# Mutating a minibinder against a Caldicellulosiruptor MarR regulator

The target is a MarR family transcriptional regulator from Caldicellulosiruptor.

Target sequence: MELREKKIKLLKLLKEVSIKVRDALKYRGDDVEIPASHWMIMSVLDKNGEMKVGDLSNVLGLSNSTVSGILDKLEKLGYIERSRSTEDRRVVWVRTTQKFKDSLKKHFKEAEKQFENLLSKATEQEIDKIIEGFETLKNILDREQLEKF

Starting binder: GEESKRRFSRYLLFYFFDALDILDEAEEEGDEEGVSEIEILILALFLSLLSGGASKSSRSVFRKLEAKASKKNPRLNFLLRAFIFFFGDDDD

This is the structural model for those sequences.
């Protein structure tokens, strides 16, 4: 097999394996009835802390009404809190809650357990080969950087 | 530090799986140009996962994709904008 064909096969395997892992973990960003878009909003809020709804809408490229609808759902779940500015009544601040932070940690712990189960029938030798392959790939990427896309 | 890096790596996995969902949608719709864009995104997200965070180079790729991703695929545009903001200020 030619080197070009091996590189194409590698990209195909990456895609196929990634799809299988996603499906086996049954994770699609809605594992606790939270759609993927809601997780992304939560990541932005978690990074920045408190944000104005208008700024959140601008960052995400969504209308204020769309963001408000998502925030309504997240607030009902207890994952965000909203407060109205006393200085400008048109300004609404949004922040994450401790309940959300706890939920994120729990969700990730469950995903880790499911990943262990996915590999539960693999032999030690199979695991060693996979680790070696990923370490090789990581070393290559550390030299080349993503700019070569 | 490292605990902060691990905390935010959890979100990388969510972004990665959501990109795979968007790829499924684009394939079902027969959007060949969209599929190509999303495959580049998936590769860039995978590489970010292996590195434990988004490098300056990977953020440049995402900004280029965001500039090319039109209102034609709002879900992709939303993902790219959220990702760029989430990882865009880690140039220290």
């Amino acid at each position: 097999m030619e080197l070009r064909e091996k590189k194409i096969k590698l990209l195909k395997l990456l895609k196929e394996v990634s799809i299988k892992v996603r499906d086996a973990l049954k994770y699609r960003g809605d594992d606790v009835e939270i759609p993927a878009s809601h997780w992304m909003i939560m990541s932005v809020l978690d990074k920045n802390g408190e944000m104005k709804v208008g700024d959140l809408s601008n960052v995400l490229g969504l209308s204020n009404s769309t963001v408000s609808g998502i925030l309504d759902k997240l607030e009902k779940l207890g994952y965000i809190e909203r407060s109205r500015s006393t200085e400008d009544r048109r300004v609404v601040w949004v922040r994450t809650t401790q309940k959300f932070k706890d939920s994120l940690k729990k969700h990730f712990k469950e995903a880790e357990k499911q990943f262990e189960n996915l590999l539960s029938k693999a032999t030690e030798q199979e695991i060693d080969k996979i680790i070696e392959g990923f370490e090789t790939l990581k070393n290559i990427l550390d030299r080349e950087q993503l700019e070569k896309f | 530090g490292e605990e902060s890096k691990r905390r935010f790596s959890r979100y990388l996995l969510f972004y990665f799986f959501d990109a795979l969902d968007i790829l499924d949608e684009a394939e079902e719709e027969g959007d060949e140009e969209g599929v190509s864009e999303i495959e580049i995104l998936i590769l860039a997200l995978f590489l970010s996962l292996l590195s434990g965070g988004a490098s300056k180079s990977s953020r440049s790729v995402f900004r280029k994709l965001e500039a090319k991703a039109s209102k034609k695929n709002p879900r992709l545009n939303f993902l790219l904008r959220a990702f760029i903001f989430f990882f865009g200020d880690d140039d220290d």

Every structure and every effect of a mutation described here comes from computation, and none has been measured.

## Trial 1: S9H + F16Y + E39L

Our model suggests that S9H + F16Y + E39L enhances recognition of the target. In the binder's first helix, S9 has no lasting contact, whereas histidine reaches target F108. Binder F16 already rests on target S18. Tyrosine keeps that contact, adds target V21 and hydrogen-bonds to the S18 backbone.

In the second helix, E39L trades a salt bridge with target K15 for nonpolar contact with the same lysine. Binder L13 also settles against target F108 and A111, while binder F14 and F17 lose target Y27. The credit cannot be divided among the mutations, and all three enter the new reference.

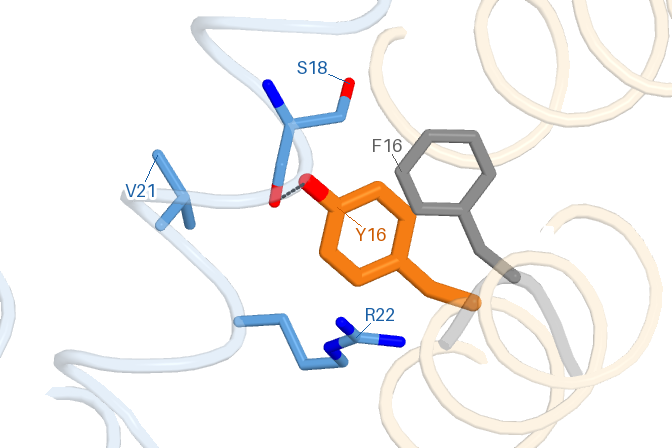
F16Y beside target S18, V21 and R22, with the old side chain in gray, the new one in orange and target residues in blue. In every panel, a dashed line is a polar contact in that particular model; some don't hold up in repeat predictions, and the text doesn't count them.

## Trial 2: R10Q

If R10Q is introduced, the forecast for binding is essentially no change. Binder R10, in the first helix, lies against target L104, K105 and F108. Glutamine loses the lysine but keeps both hydrophobic partners, so the arginine's charge appears to matter little. The reference retains R10.

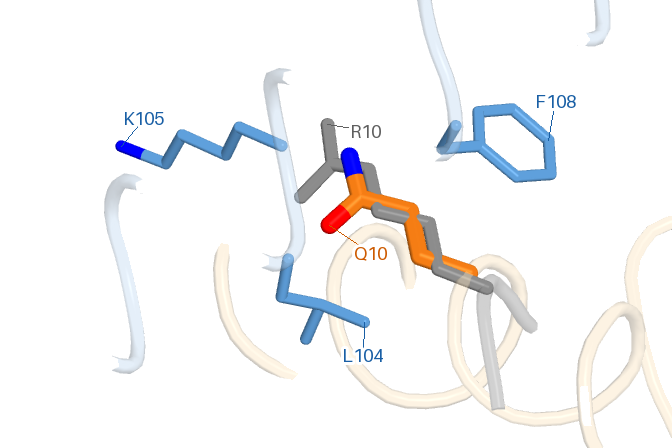
R10Q with target L104, K105 and F108.

## Trial 3: R7P + Y16H + F86N

The binder bearing R7P + Y16H + F86N is predicted to engage the target less tightly than the reference does. Proline removes binder R7's salt bridge with target D46 and its contact with target L104, and it may also disturb the first helix. Histidine at binder position 16 only grazes target S18, without the tyrosine's hydrogen bond or its reach to V21.

In the fourth helix, N86 keeps a backbone hydrogen bond to target K47 and gains a hydrogen bond to target S43. The losses at positions 7 and 16 are plausible causes, but neither is isolated. None of the three is kept.

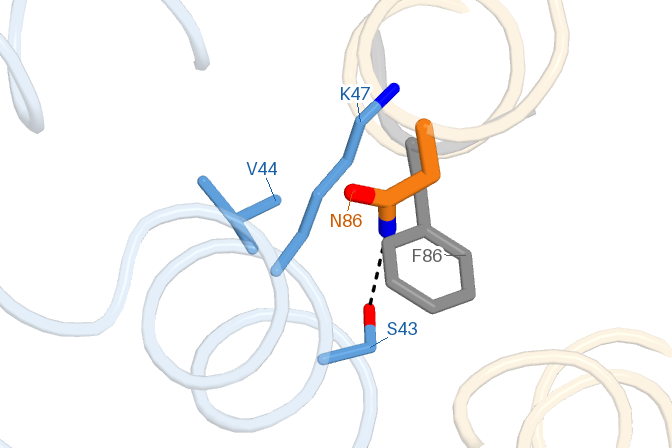
F86N with target S43, V44 and K47.

## Trial 4: D18Y

The D18Y variant is computed to bind more strongly than the reference. Binder D18, in the first helix, holds a negative charge against target A36 and M40, neither of which can compensate for it. Tyrosine touches both and extends to target S37. An aromatic ring probably suits this largely nonpolar patch better than a carboxylate, which is costly to pull out of water. D18Y joins the reference.

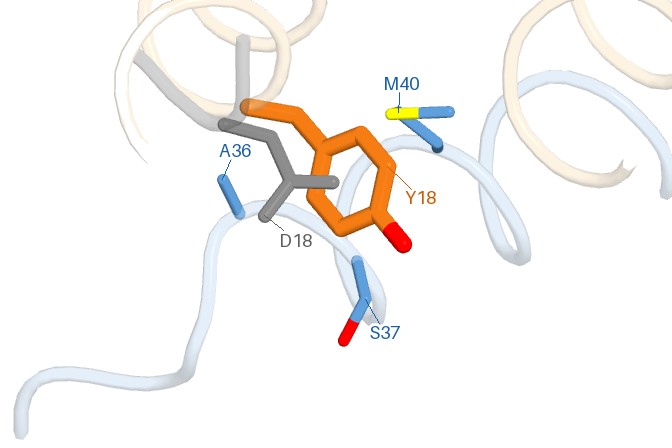
D18Y with target A36, S37 and M40.

## Trial 5: R10Q

My guess from the modelling is that R10Q, now tried alongside Y18, leaves binding about the same. This time the binder's glutamine preserves the arginine's contacts with target L104, K105 and F108. Either long side chain seems able to cover this surface, and the reference stays as it is.

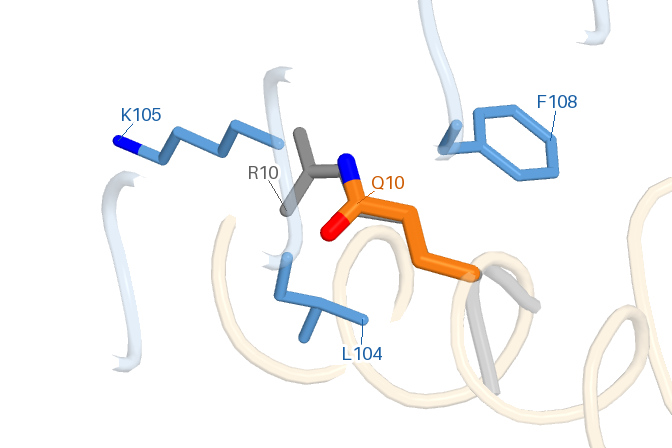
R10Q against target L104, K105 and F108.

## Trial 6: Y16T

The model indicates that Y16T hinders recognition of the target. Binder Y16 spans target S18, V21 and R22 and hydrogen-bonds to the S18 backbone, while threonine holds on to none of them. Nearby, binder L13 loses target A111, and binder F14 loses target L104 and H107.

As a lone mutation, this is direct evidence that position 16 matters. Threonine is probably too short to bridge the gap, and its branched shape is less suited to a helix. Y16 stays.

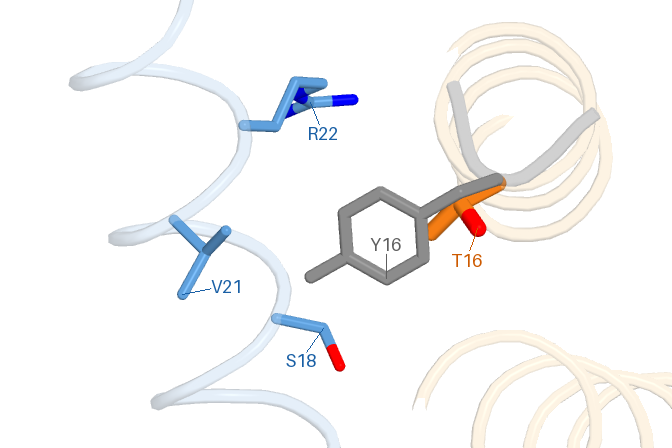
Y16T with target S18, V21 and R22.

## Trial 7: F46A

With F46A introduced, the predicted verdict for binding is little or no change. Binder F46, in the second helix, touches target V21 and F134, and alanine reaches neither. Binder L50 picks up F134, which may make up for some of the loss. Even a large hydrophobic side chain at the interface can apparently be dispensable. With no gain on offer, the reference keeps F46.

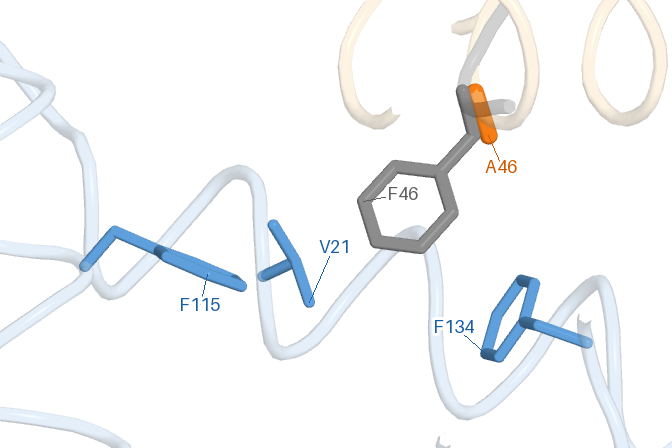
F46A with target V21, F115 and F134.

## Trial 8: H9Y + F14V + L20Y

The binder carrying H9Y + F14V + L20Y is expected to hold the target less tightly than the reference does. All three sit in the first helix. Binder position 9 switches from target F108 to E112. Binder F14 nestles among target W39, L104 and H107, whereas the smaller valine keeps only W39 of these and meets M40 and F108.

Binder Y20 takes up a hydrogen bond to the target S18 backbone, while binder Y16 loses its hold on that residue. The pattern suggests a shifted helix that fits less well, though no single mutation can be blamed. The set is dropped.

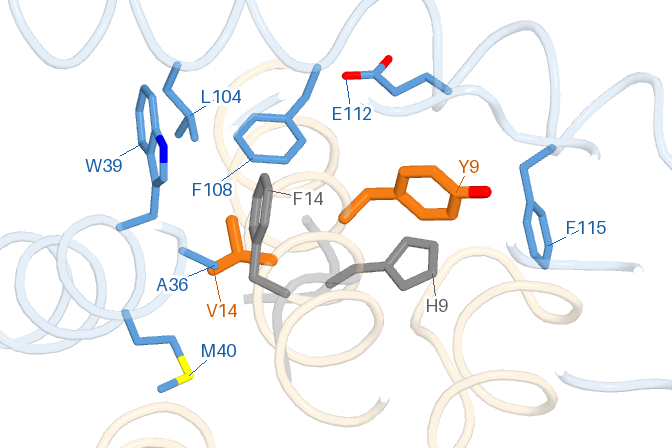
F14V and H9Y with target A36, W39, M40, L104, F108, E112 and F115.

## Trial 9: F86V

When the F86V variant is assessed, its predicted binding is stronger than that of the reference. Binder F86, in the fourth helix, leans on target S43 and K47. Valine touches S43 and V44 and preserves the backbone hydrogen bond to K47. In the first helix, binder F8 gains target D46, and binder R7 approaches target K101 despite their like charges.

A compact nonpolar side chain may let the binder sit more comfortably here. Asparagine also reached V44 in trial 3, but its companion mutations obscure the comparison. F86V is carried forward.

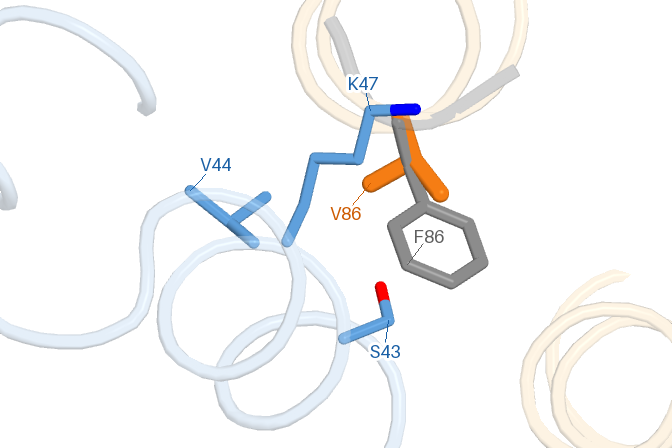
F86V with target S43, V44 and K47.

## Trial 10: F17L + S51D + K64R

Going by the prediction, F17L + S51D + K64R leaves binding roughly unchanged. Leucine at binder position 17 keeps target R22 but loses L25. In the second helix, S51 has no stable partner, and aspartate forms a salt bridge with target K138. In the third, K64 brushes target E144, while arginine lands near the like charge of target K148.

Binder Y16 also loses its contact and hydrogen bond with target S18, so that bond alone may not explain the tyrosine's value. Gains and losses may cancel, and the reference is unaltered.

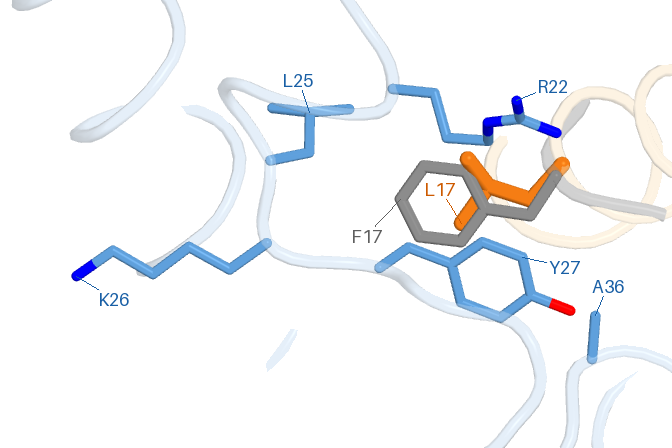
F17L with target R22, L25, K26, Y27 and A36.

## Trial 11: V61T

Our model suggests that V61T has no real effect on recognition of the target. Binder V61, in the third helix, only skims target L141, and the similarly sized but polar threonine makes no lasting contact. There seems to be little to lose here. V61 remains.

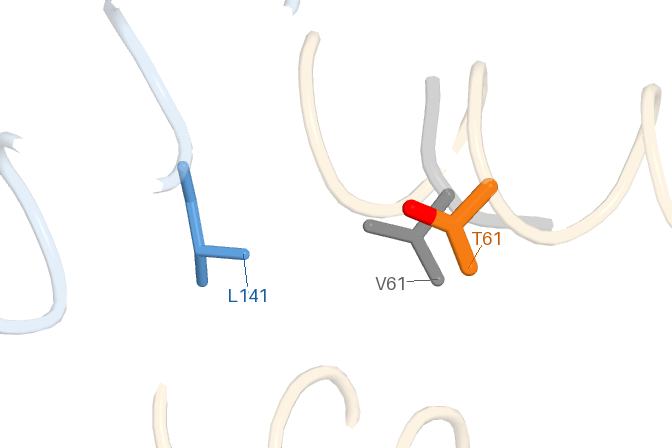
V61T with target L141.

## Trial 12: F85A

If F85A is made, the computed verdict is that binding stays about level. Binder F85, in the fourth helix, covers target V44, K47, N48 and V59, and alanine retains only V44. The contacts do not explain why so much can go at no apparent cost. The reference keeps F85.

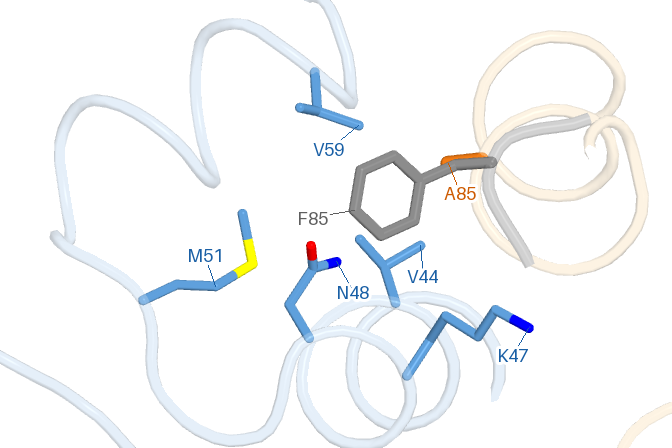
F85A with target V44, K47, N48, M51 and V59.

## Trial 13: R6K + V61I + F78M

The binder with R6K + V61I + F78M is modelled to engage the target about as tightly as the reference does. Neither residue at binder position 6 holds a contact, and I61 loses the valine's faint touch on target L141.

Binder F78, in the fourth helix, sits among target S37, M40, I41, L60 and L62. Methionine gives up M40 and I41 but keeps the rest, so a flexible hydrophobic residue may be an adequate substitute. None of these mutations is adopted.

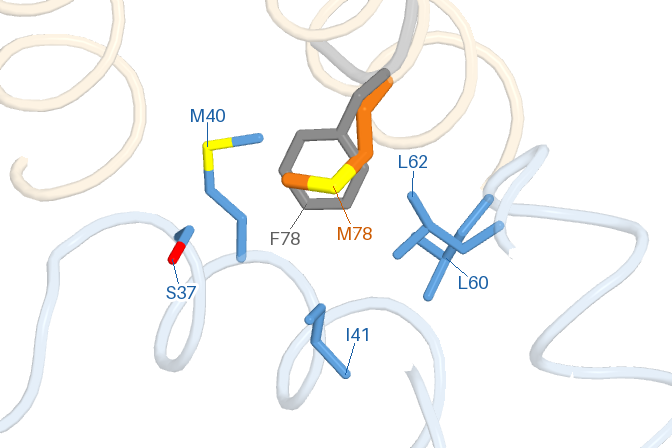
F78M with target S37, M40, I41, L60 and L62.

## Trial 14: L20V + L41A + S60R

In the calculation, the L20V + L41A + S60R variant binds more strongly than the reference. Valine at binder position 20 keeps the leucine's contacts with target S18 and R22 and adds I19. Binder position 41, in the second helix, has no consistent target contact before or after. In the third helix, S60 has none either, and arginine just reaches target D142.

A closer fit at position 20 or attraction to D142 could contribute, but these modest changes do not single out a cause. All three mutations pass into the reference.

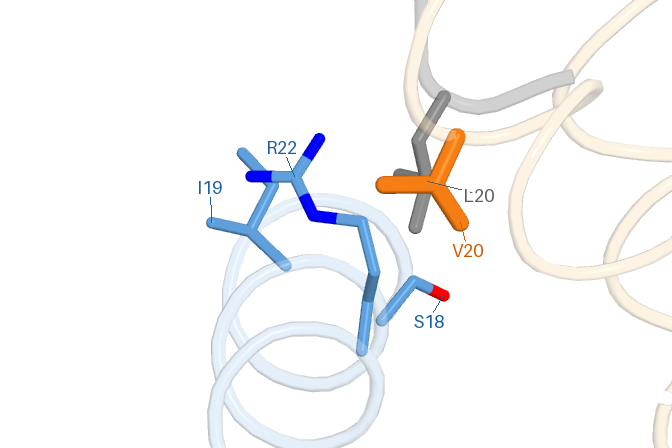
L20V with target S18, I19 and R22.

## Trial 15: D24E + S57T + S58I

My reading of the prediction is that D24E + S57T + S58I leaves binding much as it was. Binder D24 only brushes target I19, while the longer glutamate rests against it and forms a salt bridge with target R22. In the third helix, S57T gives up a hydrogen bond to target D142, leaving light contact with L141 and D142. Position 58 makes no firm contact either way. One polar interaction may simply offset another, and the reference stands.

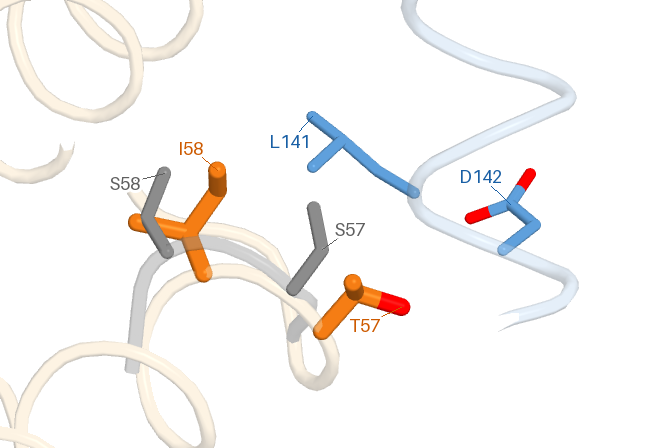
S57T and S58I with target L141 and D142.

## What this target wants from a binder

The best design is the one from trial 14, carrying S9H + F16Y + D18Y + L20V + E39L + L41A + S60R + F86V. It is predicted to bind far better than the starting binder, with a confidently modelled interface.

Final binder: GEESKRRFHRYLLFYYFYAVDILDEAEEEGDEEGVSEILIAILALFLSLLSGGASKSSRRVFRKLEAKASKKNPRLNFLLRAFIFVFGDDDD

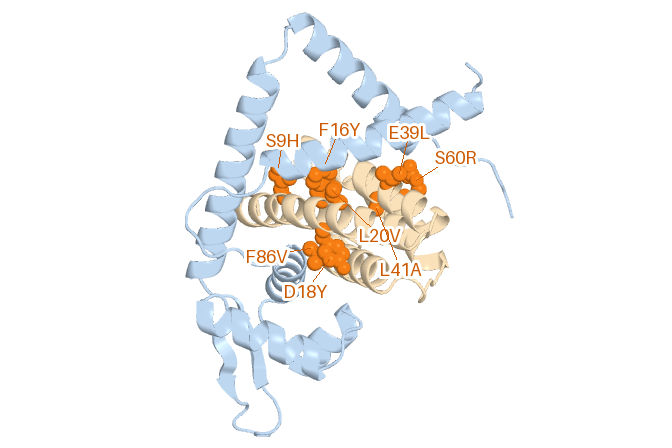
The whole final complex, with the target in pale blue, the binder in pale orange and side chains that differ from the start as orange spheres.

The predictions favor a first helix rich in aromatic residues. The clearest cases are tyrosine at binder position 16, against target S18, V21 and R22, and tyrosine at position 18, over target A36, S37 and M40. In the fourth helix, they favor a compact valine over phenylalanine at position 86, beside target S43 and V44.

Other features persist in the best model without having been tested alone. Binder R7 and Y11 make polar bonds to target D46, Y15 hydrogen-bonds to target S43, and D21 pairs with target R22. Binder H9 and L13 cover target F108, F14 lies against target W39, L104 and H107, and F78 occupies the hydrophobic patch around target I41 and L60. Nonpolar residues at binder positions 20 and 39 arrived as parts of favorable sets.

Binder positions 10, 46, 61 and 85 tolerate the substitutions tried, and the sets that added salt bridges at positions 24 and 51 bring no net predicted gain. The predictions argue against a short threonine at position 16 and an aspartate at position 18. With less certainty, since those mutations came in groups, they also discourage proline at position 7 and shrinking F14.